Designing a minibinder against a Bacteroidota acyl-CoA thioesterase

The surface this binder covers is made of a helix, the neighbouring edge of a beta sheet and nearby loops, with greasy side chains lying among charged and polar ones. It belongs to an acyl-CoA thioesterase from Bacteroidota, and the binder is a 78-residue miniprotein. All structures and binding effects here are computed predictions, and none should be taken as an experimental finding.

Target sequence: MNYDTFTLNITVNSTHIDDMQHVNNVVYLQWVQEVALAHWNTVNEDIRKKYNWVALRHEIDYKSQGFVGDELIAQTWVHSFEGVKSIRMVQIIRTTDNKLLAEARSTWCLLNAANNRPTKVPDEIRNSIHAEV

Starting binder: MEDLDSDGERKLYLITVYDSDDVEVLEEEVNAKTFFEAFEQVFRIMKENGLDPKEYSPDAENIILSSNHAYELLAELR

Computed backbone of the complex, before any changes:
Amino acid sequence: MNYDTFTLNITVNSTHIDDMQHVNNVVYLQWVQEVALAHWNTVNEDIRKKYNWVALRHEIDYKSQGFVGDELIAQTWVHSFEGVKSIRMVQIIRTTDNKLLAEARSTWCLLNAANNRPTKVPDEIRNSIHAEV
Amino acid sequence: MEDLDSDGERKLYLITVYDSDDVEVLEEEVNAKTFFEAFEQVFRIMKENGLDPKEYSPDAENIILSSNHAYELLAELR
Repeated sequence: MNYDTFTLNITVNSTHIDDMQHVNNVVYLQWVQEVALAHWNTVNEDIRKKYNWVALRHEIDYKSQGFVGDELIAQTWVHSFEGVKSIRMVQIIRTTDNKLLAEARSTWCLLNAANNRPTKVPDEIRNSIHAEV
Repeated sequence: MEDLDSDGERKLYLITVYDSDDVEVLEEEVNAKTFFEAFEQVFRIMKENGLDPKEYSPDAENIILSSNHAYELLAELR
């Protein structure tokens, strides 16, 4: 199955850094949520307004450290839609040496915005995020 | 995305840590206001157990919210 990959550029600055002079581990989770939201925001507003996503689970692998001045990309795609859920992947990569700094697997639950109840992921979302090649 | 993690109310999270073979090596339930706070607790617990984040895969799940939608998923399979 081919997935549409969405990319966000990140420049590491001093607000991202902990006392040990590298990117705080929690900041990677912030970027995971930011790139997921940015990807969702590419979907047509008429579709988006009918739904909300809530995070159920985040699993993060920390592979290498990031430092001030690093130029990163956050790449994300939806691996699968499973009933009311989506499994989303994120990779955070330093562009200067192509080093994987972190990767995450997140589980999101789709809610009907009108009643806040879980709802099966509809074709209109599957066709909007999961792009055909 | 939904801001349930930012409502200020403490939630119950299941913390699981996996090794490189995806085998669970740690499981804890914690109260936290957000996933960010839950992960901070994960890192503290990992340090107390001698687990380096680079060698293990931390995982946090909002178990109250996850439990509430499990019934809906089963109903969809009928």

Each trial makes several replacements in the parent sequence, meaning the best design so far, and is judged against it. Residues are the binder's unless marked as the target's.

1. What are Glu2 to Ile, Phe36 to Ile and Glu76 to Ala likely to do to binding? Result: likely enhance it. In a shifted pose, Ile2 keeps the backbone hydrogen bond to target Trp53 and leans on target Trp108 instead of Asn52, plausibly a good setting for a hydrocarbon side chain. Ile36 holds target Leu29 and Gln30 but gives up Val26 and Gln33. Position 76 goes from grazing the target to no lasting contact. All three replacements enter the parent sequence.

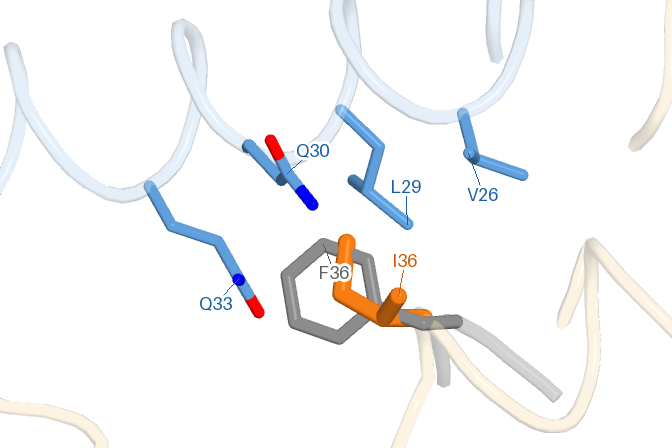
Phe36 to Ile beside target Val26, Leu29, Gln30 and Gln33, with the old side chain gray, the new one orange and target residues blue. Dashes in these pictures mark polar contacts in a single prediction; a bond that most other predictions lack is treated as absent in the text.

2. Is binding better after Met1 to Leu, Ile36 to Lys, Ser66 to Asp and Glu72 to Lys, or not? Result: not; it is predicted to be far worse. The variant cannot be placed reliably, so we must reason from the parent. There Met1 lies against target Ala36, Trp40, Trp53 and Trp108, while Ile36 and, faintly, Ser66 meet target Leu29 and Leu56 respectively. New charges beside those leucines could be costly. Glu72 has no stable partner at this stage.

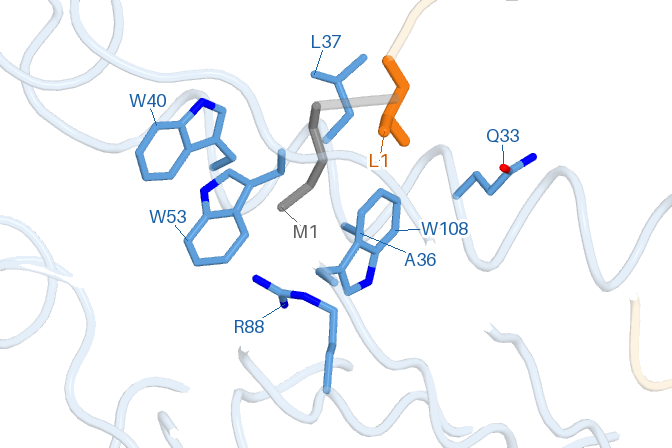
Met1 to Leu, with target Ala36, Trp40, Trp53 and Trp108.

3. What would you expect from Phe43 to Asn, Lys54 to Asn and Ser57 to Thr? Result: expect much weaker binding, probably. No trustworthy pose emerges. In the parent, Phe43 covers target Asn25, Val26 and Tyr62, Lys54 rests on target Gln65, and Ser57 hydrogen-bonds to target Asp61. Trading a broad ring for a small amide is the most drastic change, which makes position 43 the natural suspect.

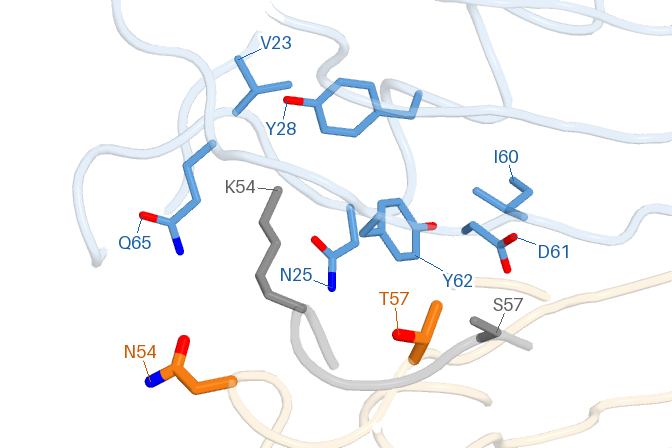
Lys54 to Asn and Ser57 to Thr, overlaid on the parent's pose near target Asn25, Asp61 and Gln65.

4. How are Asp5 to Thr, Phe35 to Ile and Glu61 to Asp likely to affect binding? Result: likely diminish it greatly. The binder's placement becomes uncertain. Asp5 and Glu61 contribute little contact in the parent, whereas Phe35, on the first helix, spans the target strand from Ala55 to His58. Isoleucine is hydrophobic too, but may lack the reach and flat face to cover that stretch.

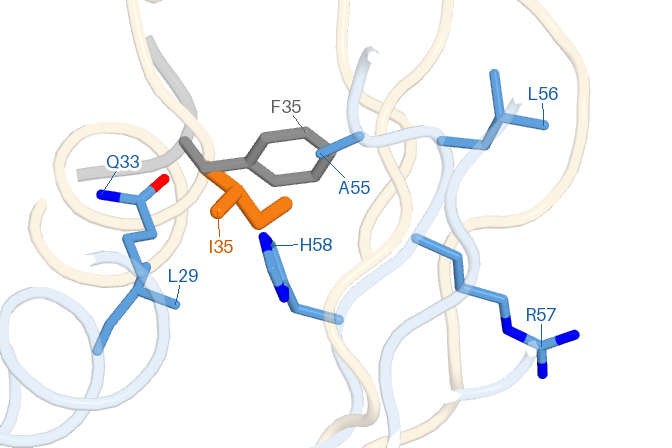
Phe35 to Ile, overlaid on the parent's pose beside target Ala55, Leu56, Arg57 and His58.

5. Do Leu4 to Ala, Pro53 to Gln and Glu72 to Trp improve binding, or not? Result: no, the prediction is far worse. With no dependable pose, the cause stays open. Alanine would shorten the side chain that meets target Val54, and losing Pro53, which only brushes target Asn25 and Tyr62, might loosen its loop. Tryptophan adds bulk where Glu72 has no steady contact.

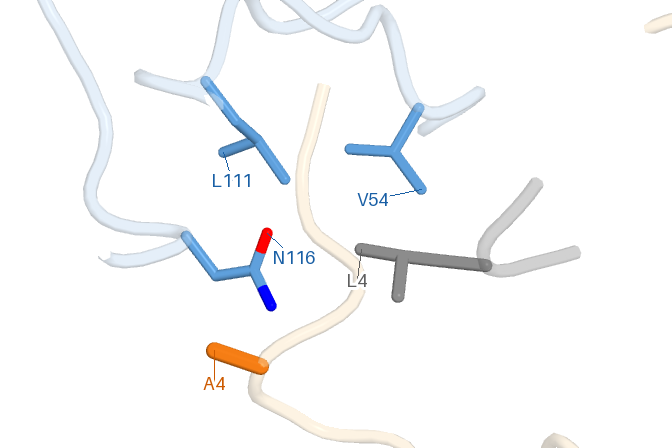
Leu4 to Ala, overlaid on the parent's pose near target Val54, Leu111 and Asn116.

6. What would you expect if Phe39 to Trp, Phe43 to Val and Leu73 to Val were applied? Result: expect much weaker binding. The model finds no convincing arrangement. The parent sets Phe39 against target Leu29 and Ile60, Phe43 against target Asn25, Val26 and Tyr62, and Leu73 against target Val84. Every replacement remains hydrophobic, so shape may be the trouble: tryptophan could crowd its site while the valines fall short.

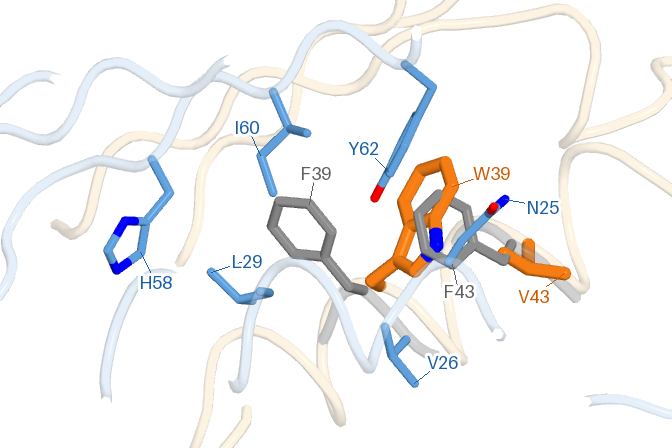
Phe39 to Trp and Phe43 to Val, overlaid on the parent's pose by target Val26, Leu29, Ile60 and Tyr62.

7. What are Lys54 to Asn, Pro58 to Thr, Asp59 to Ile and His69 to Val likely to do? Result: likely enhance binding greatly. Asn54 leaves target Gln65 and hydrogen-bonds to target Asn25. Thr58 keeps the backbone bond to target Ile60, though not proline's contact with Tyr62. Ile59 lies against target Arg57 and Glu59, giving up a salt bridge to the former but removing a like charge beside the latter. Val69 adds target Cys109 to its contact with Pro118. Less repulsion and closer packing may both help. All four are carried forward.

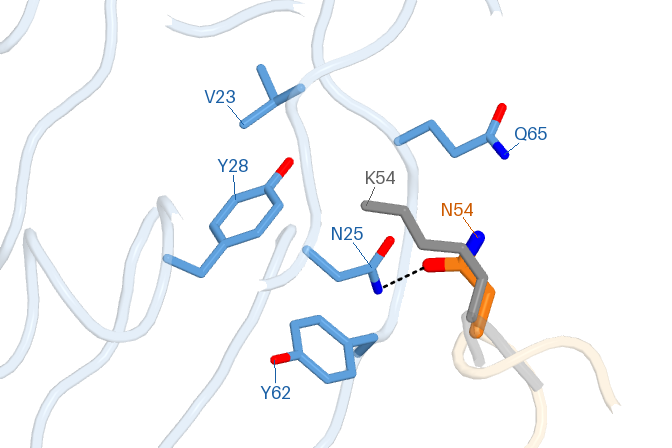
Lys54 to Asn, with target Asn25, Tyr62 and Gln65.

8. Is binding better after Arg10 to Leu, Glu27 to Arg and Ser57 to Thr, or not? Result: better, yes, in the prediction. Thr57 preserves serine's hydrogen bond to target Asp61 and adds packing against target Glu59 and Asp61. Its branched shape also suits a strand. Positions 10 and 27 stay clear of the target, though they could act through the fold. All three are kept. Asn54 and Thr57 now sit together in an improved design, deepening the suspicion of Asn43 in trial 3.

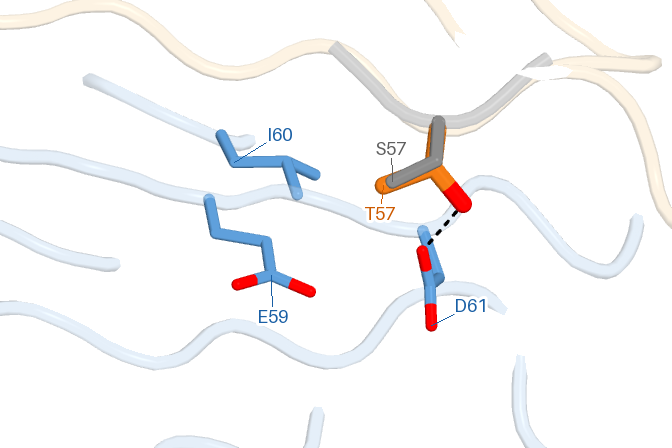
Ser57 to Thr, with target Glu59, Ile60 and Asp61.

9. What would you expect from Leu4 to Trp, Glu72 to Leu and Leu73 to Gln? Result: expect roughly unchanged binding. Trp4 leaves target Val54 for Leu37, Trp53 and Trp108, while Met1 loses target Ala36, Leu37 and Trp40, so one contact may simply offset another. Leu72 still meets target Pro118 but cannot form the salt bridge that Glu72 now makes with target Arg117. Gln73 stays on target Val84. The parent sequence stands.

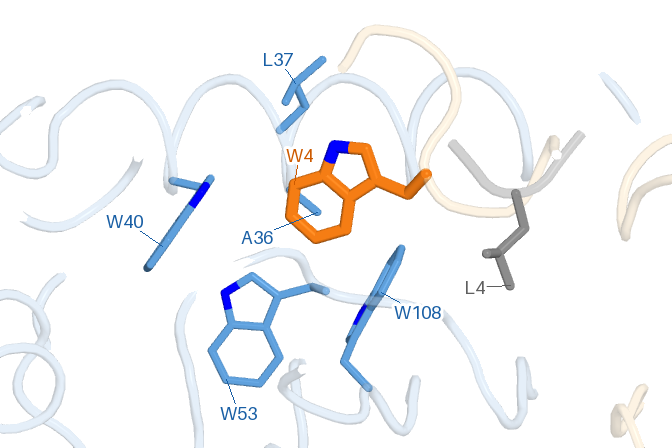
Leu4 to Trp near target Leu37, Trp53 and Trp108, with the old binder overlaid on the new pose.

10. What are Phe35 to Ser, Glu40 to Phe and Ile59 to Val likely to do to binding? Result: likely diminish it greatly. Phe40 and Val59 keep their predecessors' partners. Ser35, however, only skims target Leu29, Gln33 and His58, abandoning the ring's broad hold on the strand. Ile2 also loses its backbone bond to target Trp53. Taken with trial 4, this suggests that position 35 needs its ring.

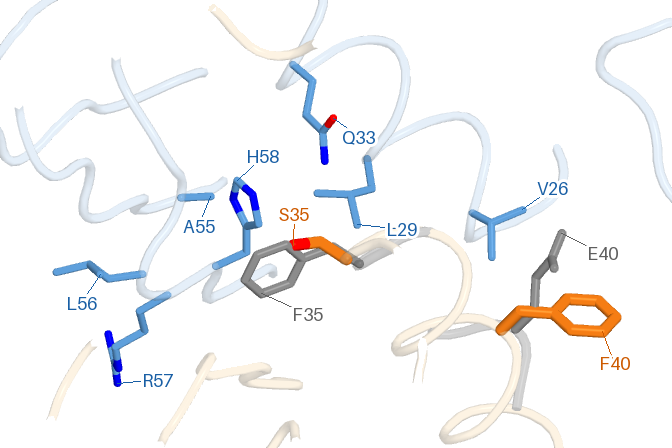
Phe35 to Ser and Glu40 to Phe, with target Val26 and Ala55 through His58.

11. Does binding improve with Glu40 to Ala, Phe43 to Met and Asn62 to Ala, or not? Result: it does not; it is predicted to be worse. Met43 retains target Val26 but loses Asn25 and Tyr62, and Ala40 hardly reaches the Val26 that glutamate rested on. Ala62 keeps the backbone bond to target Leu56, which needs no particular side chain. Pro53 and Asn54 pick up target Tyr62, apparently without making up for the thinner packing.

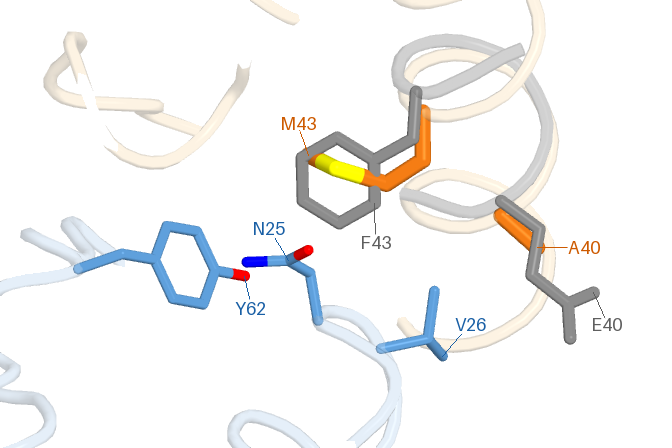
Phe43 to Met and Glu40 to Ala, with target Asn25, Val26 and Tyr62.

12. What would you expect from Phe39 to Ile, Glu40 to Asp, Ala60 to Phe and Ser66 to Ala? Result: expect much weaker binding, likely. Ile39 keeps target Leu29 and gains Val26, but loses His58 and Ile60. Asp40 scarcely reaches target Val26, and position 66 still just grazes target Leu56. Phe60 keeps the backbone bond to target His58 without adding packing. Its bulk may disturb its neighbours, since Phe35 loses target Arg57 and Asn54 its bond to target Asn25, but no replacement is isolated.

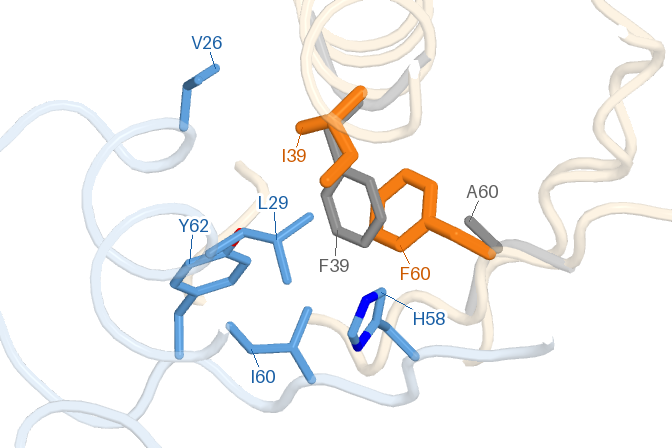
Phe39 to Ile and Ala60 to Phe, with target Val26, Leu29, His58 and Ile60.

13. How are Phe39 to Val, Ser66 to Met and Leu77 to Gln likely to affect binding? Result: likely enhance it. The longer, nonpolar Met66 settles against target Leu56, which serine only brushed, a plausible source of gain. Glu61 gains a salt bridge to target Arg57, and position 77 remains out of contact. Val39 keeps only target Leu29, so losing the ring there is unlikely to explain trial 12 by itself. All three join the parent sequence.

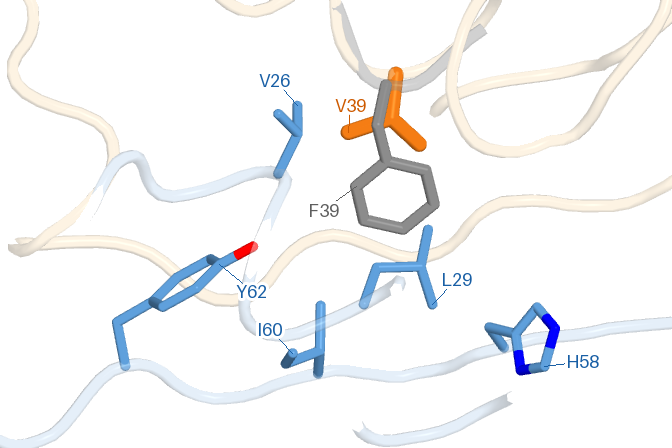
Phe39 to Val, with target Leu29, His58 and Ile60.

14. Is binding better after Met1 to Gln, Thr58 to Glu and Glu72 to Gln, or not? Result: not; the model makes it far worse. Gln1 preserves the backbone bonds to target Asn52 and Trp53, but Glu58 loses the one to target Ile60, and Gln72 lets go of target Arg117 and Pro118. The pose moves, with Phe35 leaving target Leu56 and Phe43 leaving target Tyr62. Since trial 9 tolerates losing the salt bridge, disrupted strand pairing seems the likelier cause.

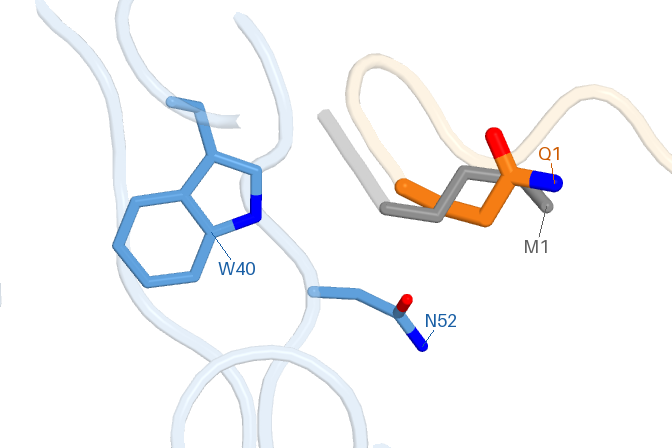
Met1 to Gln, with target Trp40 and Asn52.

15. What would you expect if Asp5 to Glu, Glu55 to Asp and Leu65 to Ala were applied? Result: expect binding to stay about the same. Glu5 gains a glancing contact with target Gln33, and position 55 still has no stable partner. Ala65 gives up most of leucine's packing on target Val54 and Leu56, so that contact appears dispensable here. The parent sequence is retained.

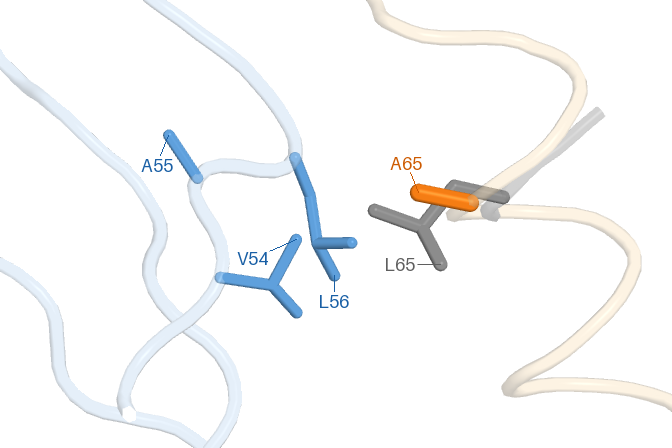
Leu65 to Ala, with target Val54, Ala55 and Leu56.

16. What are Asn31 to Glu, Val39 to Phe and Asn49 to Arg likely to do to binding? Result: likely nothing much. Positions 31 and 49 make no lasting target contact before or after. The restored Phe39 adds target Ile60 to Leu29 without evident benefit, suggesting that either side chain serves. These replacements are not adopted.

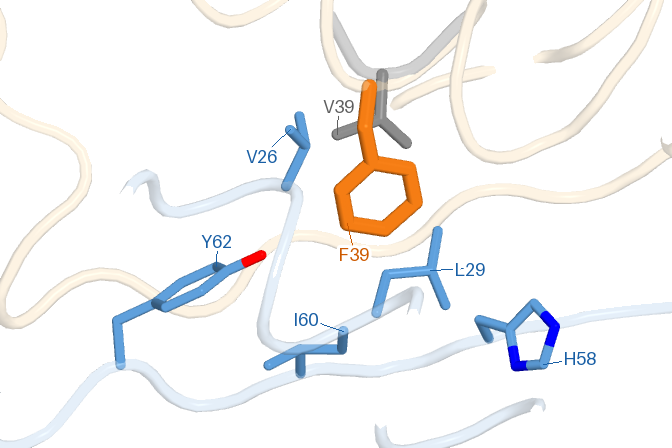
Val39 to Phe, with target Leu29, His58 and Ile60.

The best design is the one from trial 13. It also carries the replacements from trials 1, 7 and 8, and is predicted to bind far better than the starting binder, in a confidently modelled pose.

Final binder: MIDLDSDGELKLYLITVYDSDDVEVLREEVNAKTFIEAVEQVFRIMKENGLDPNEYTTIAENIILMSNVAYELLAAQR

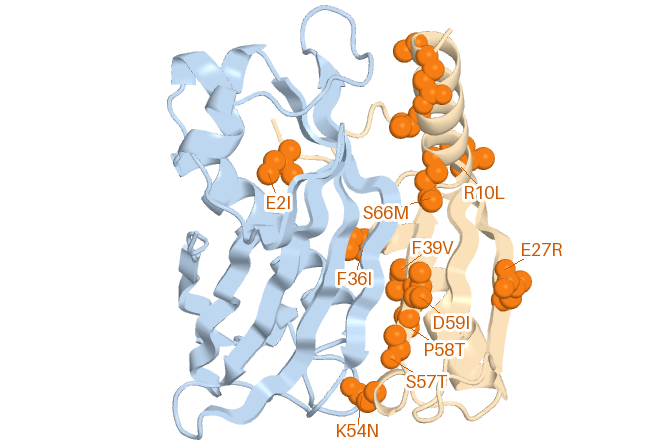
The whole final complex, with the target pale blue, the binder pale orange and side chains that differ from the start as orange spheres.

So what does this target want? Because replacements come in groups, each preference is an inference. The predictions favor a binder strand that extends the target's sheet, with the backbones of positions 58, 60 and 62 bonded to target Ile60, His58 and Leu56. Along it they favor threonine at 57 and 58, uncharged isoleucine at 59 beside target Glu59, and a small residue at 60. Asn54 supplies a nearby hydrogen bond to target Asn25.

They also favor phenylalanine at 35, across target Ala55 to His58, and at 43, over target Asn25, Val26 and Tyr62. Every variant lacking either ring is predicted to bind worse. Nonpolar side chains complete the interface: Ile2 among the target's tryptophans, Ile36 and either Val39 or Phe39 on target Leu29, Met66 on target Leu56, and Val69 on target Cys109 and Pro118. Leu65 and the Glu72 salt bridge appear more negotiable. The predictions caution against shrinking the rings at 35 and 43, putting acids at 58 or 59, adding bulk at 60 and placing charges against the target's leucines.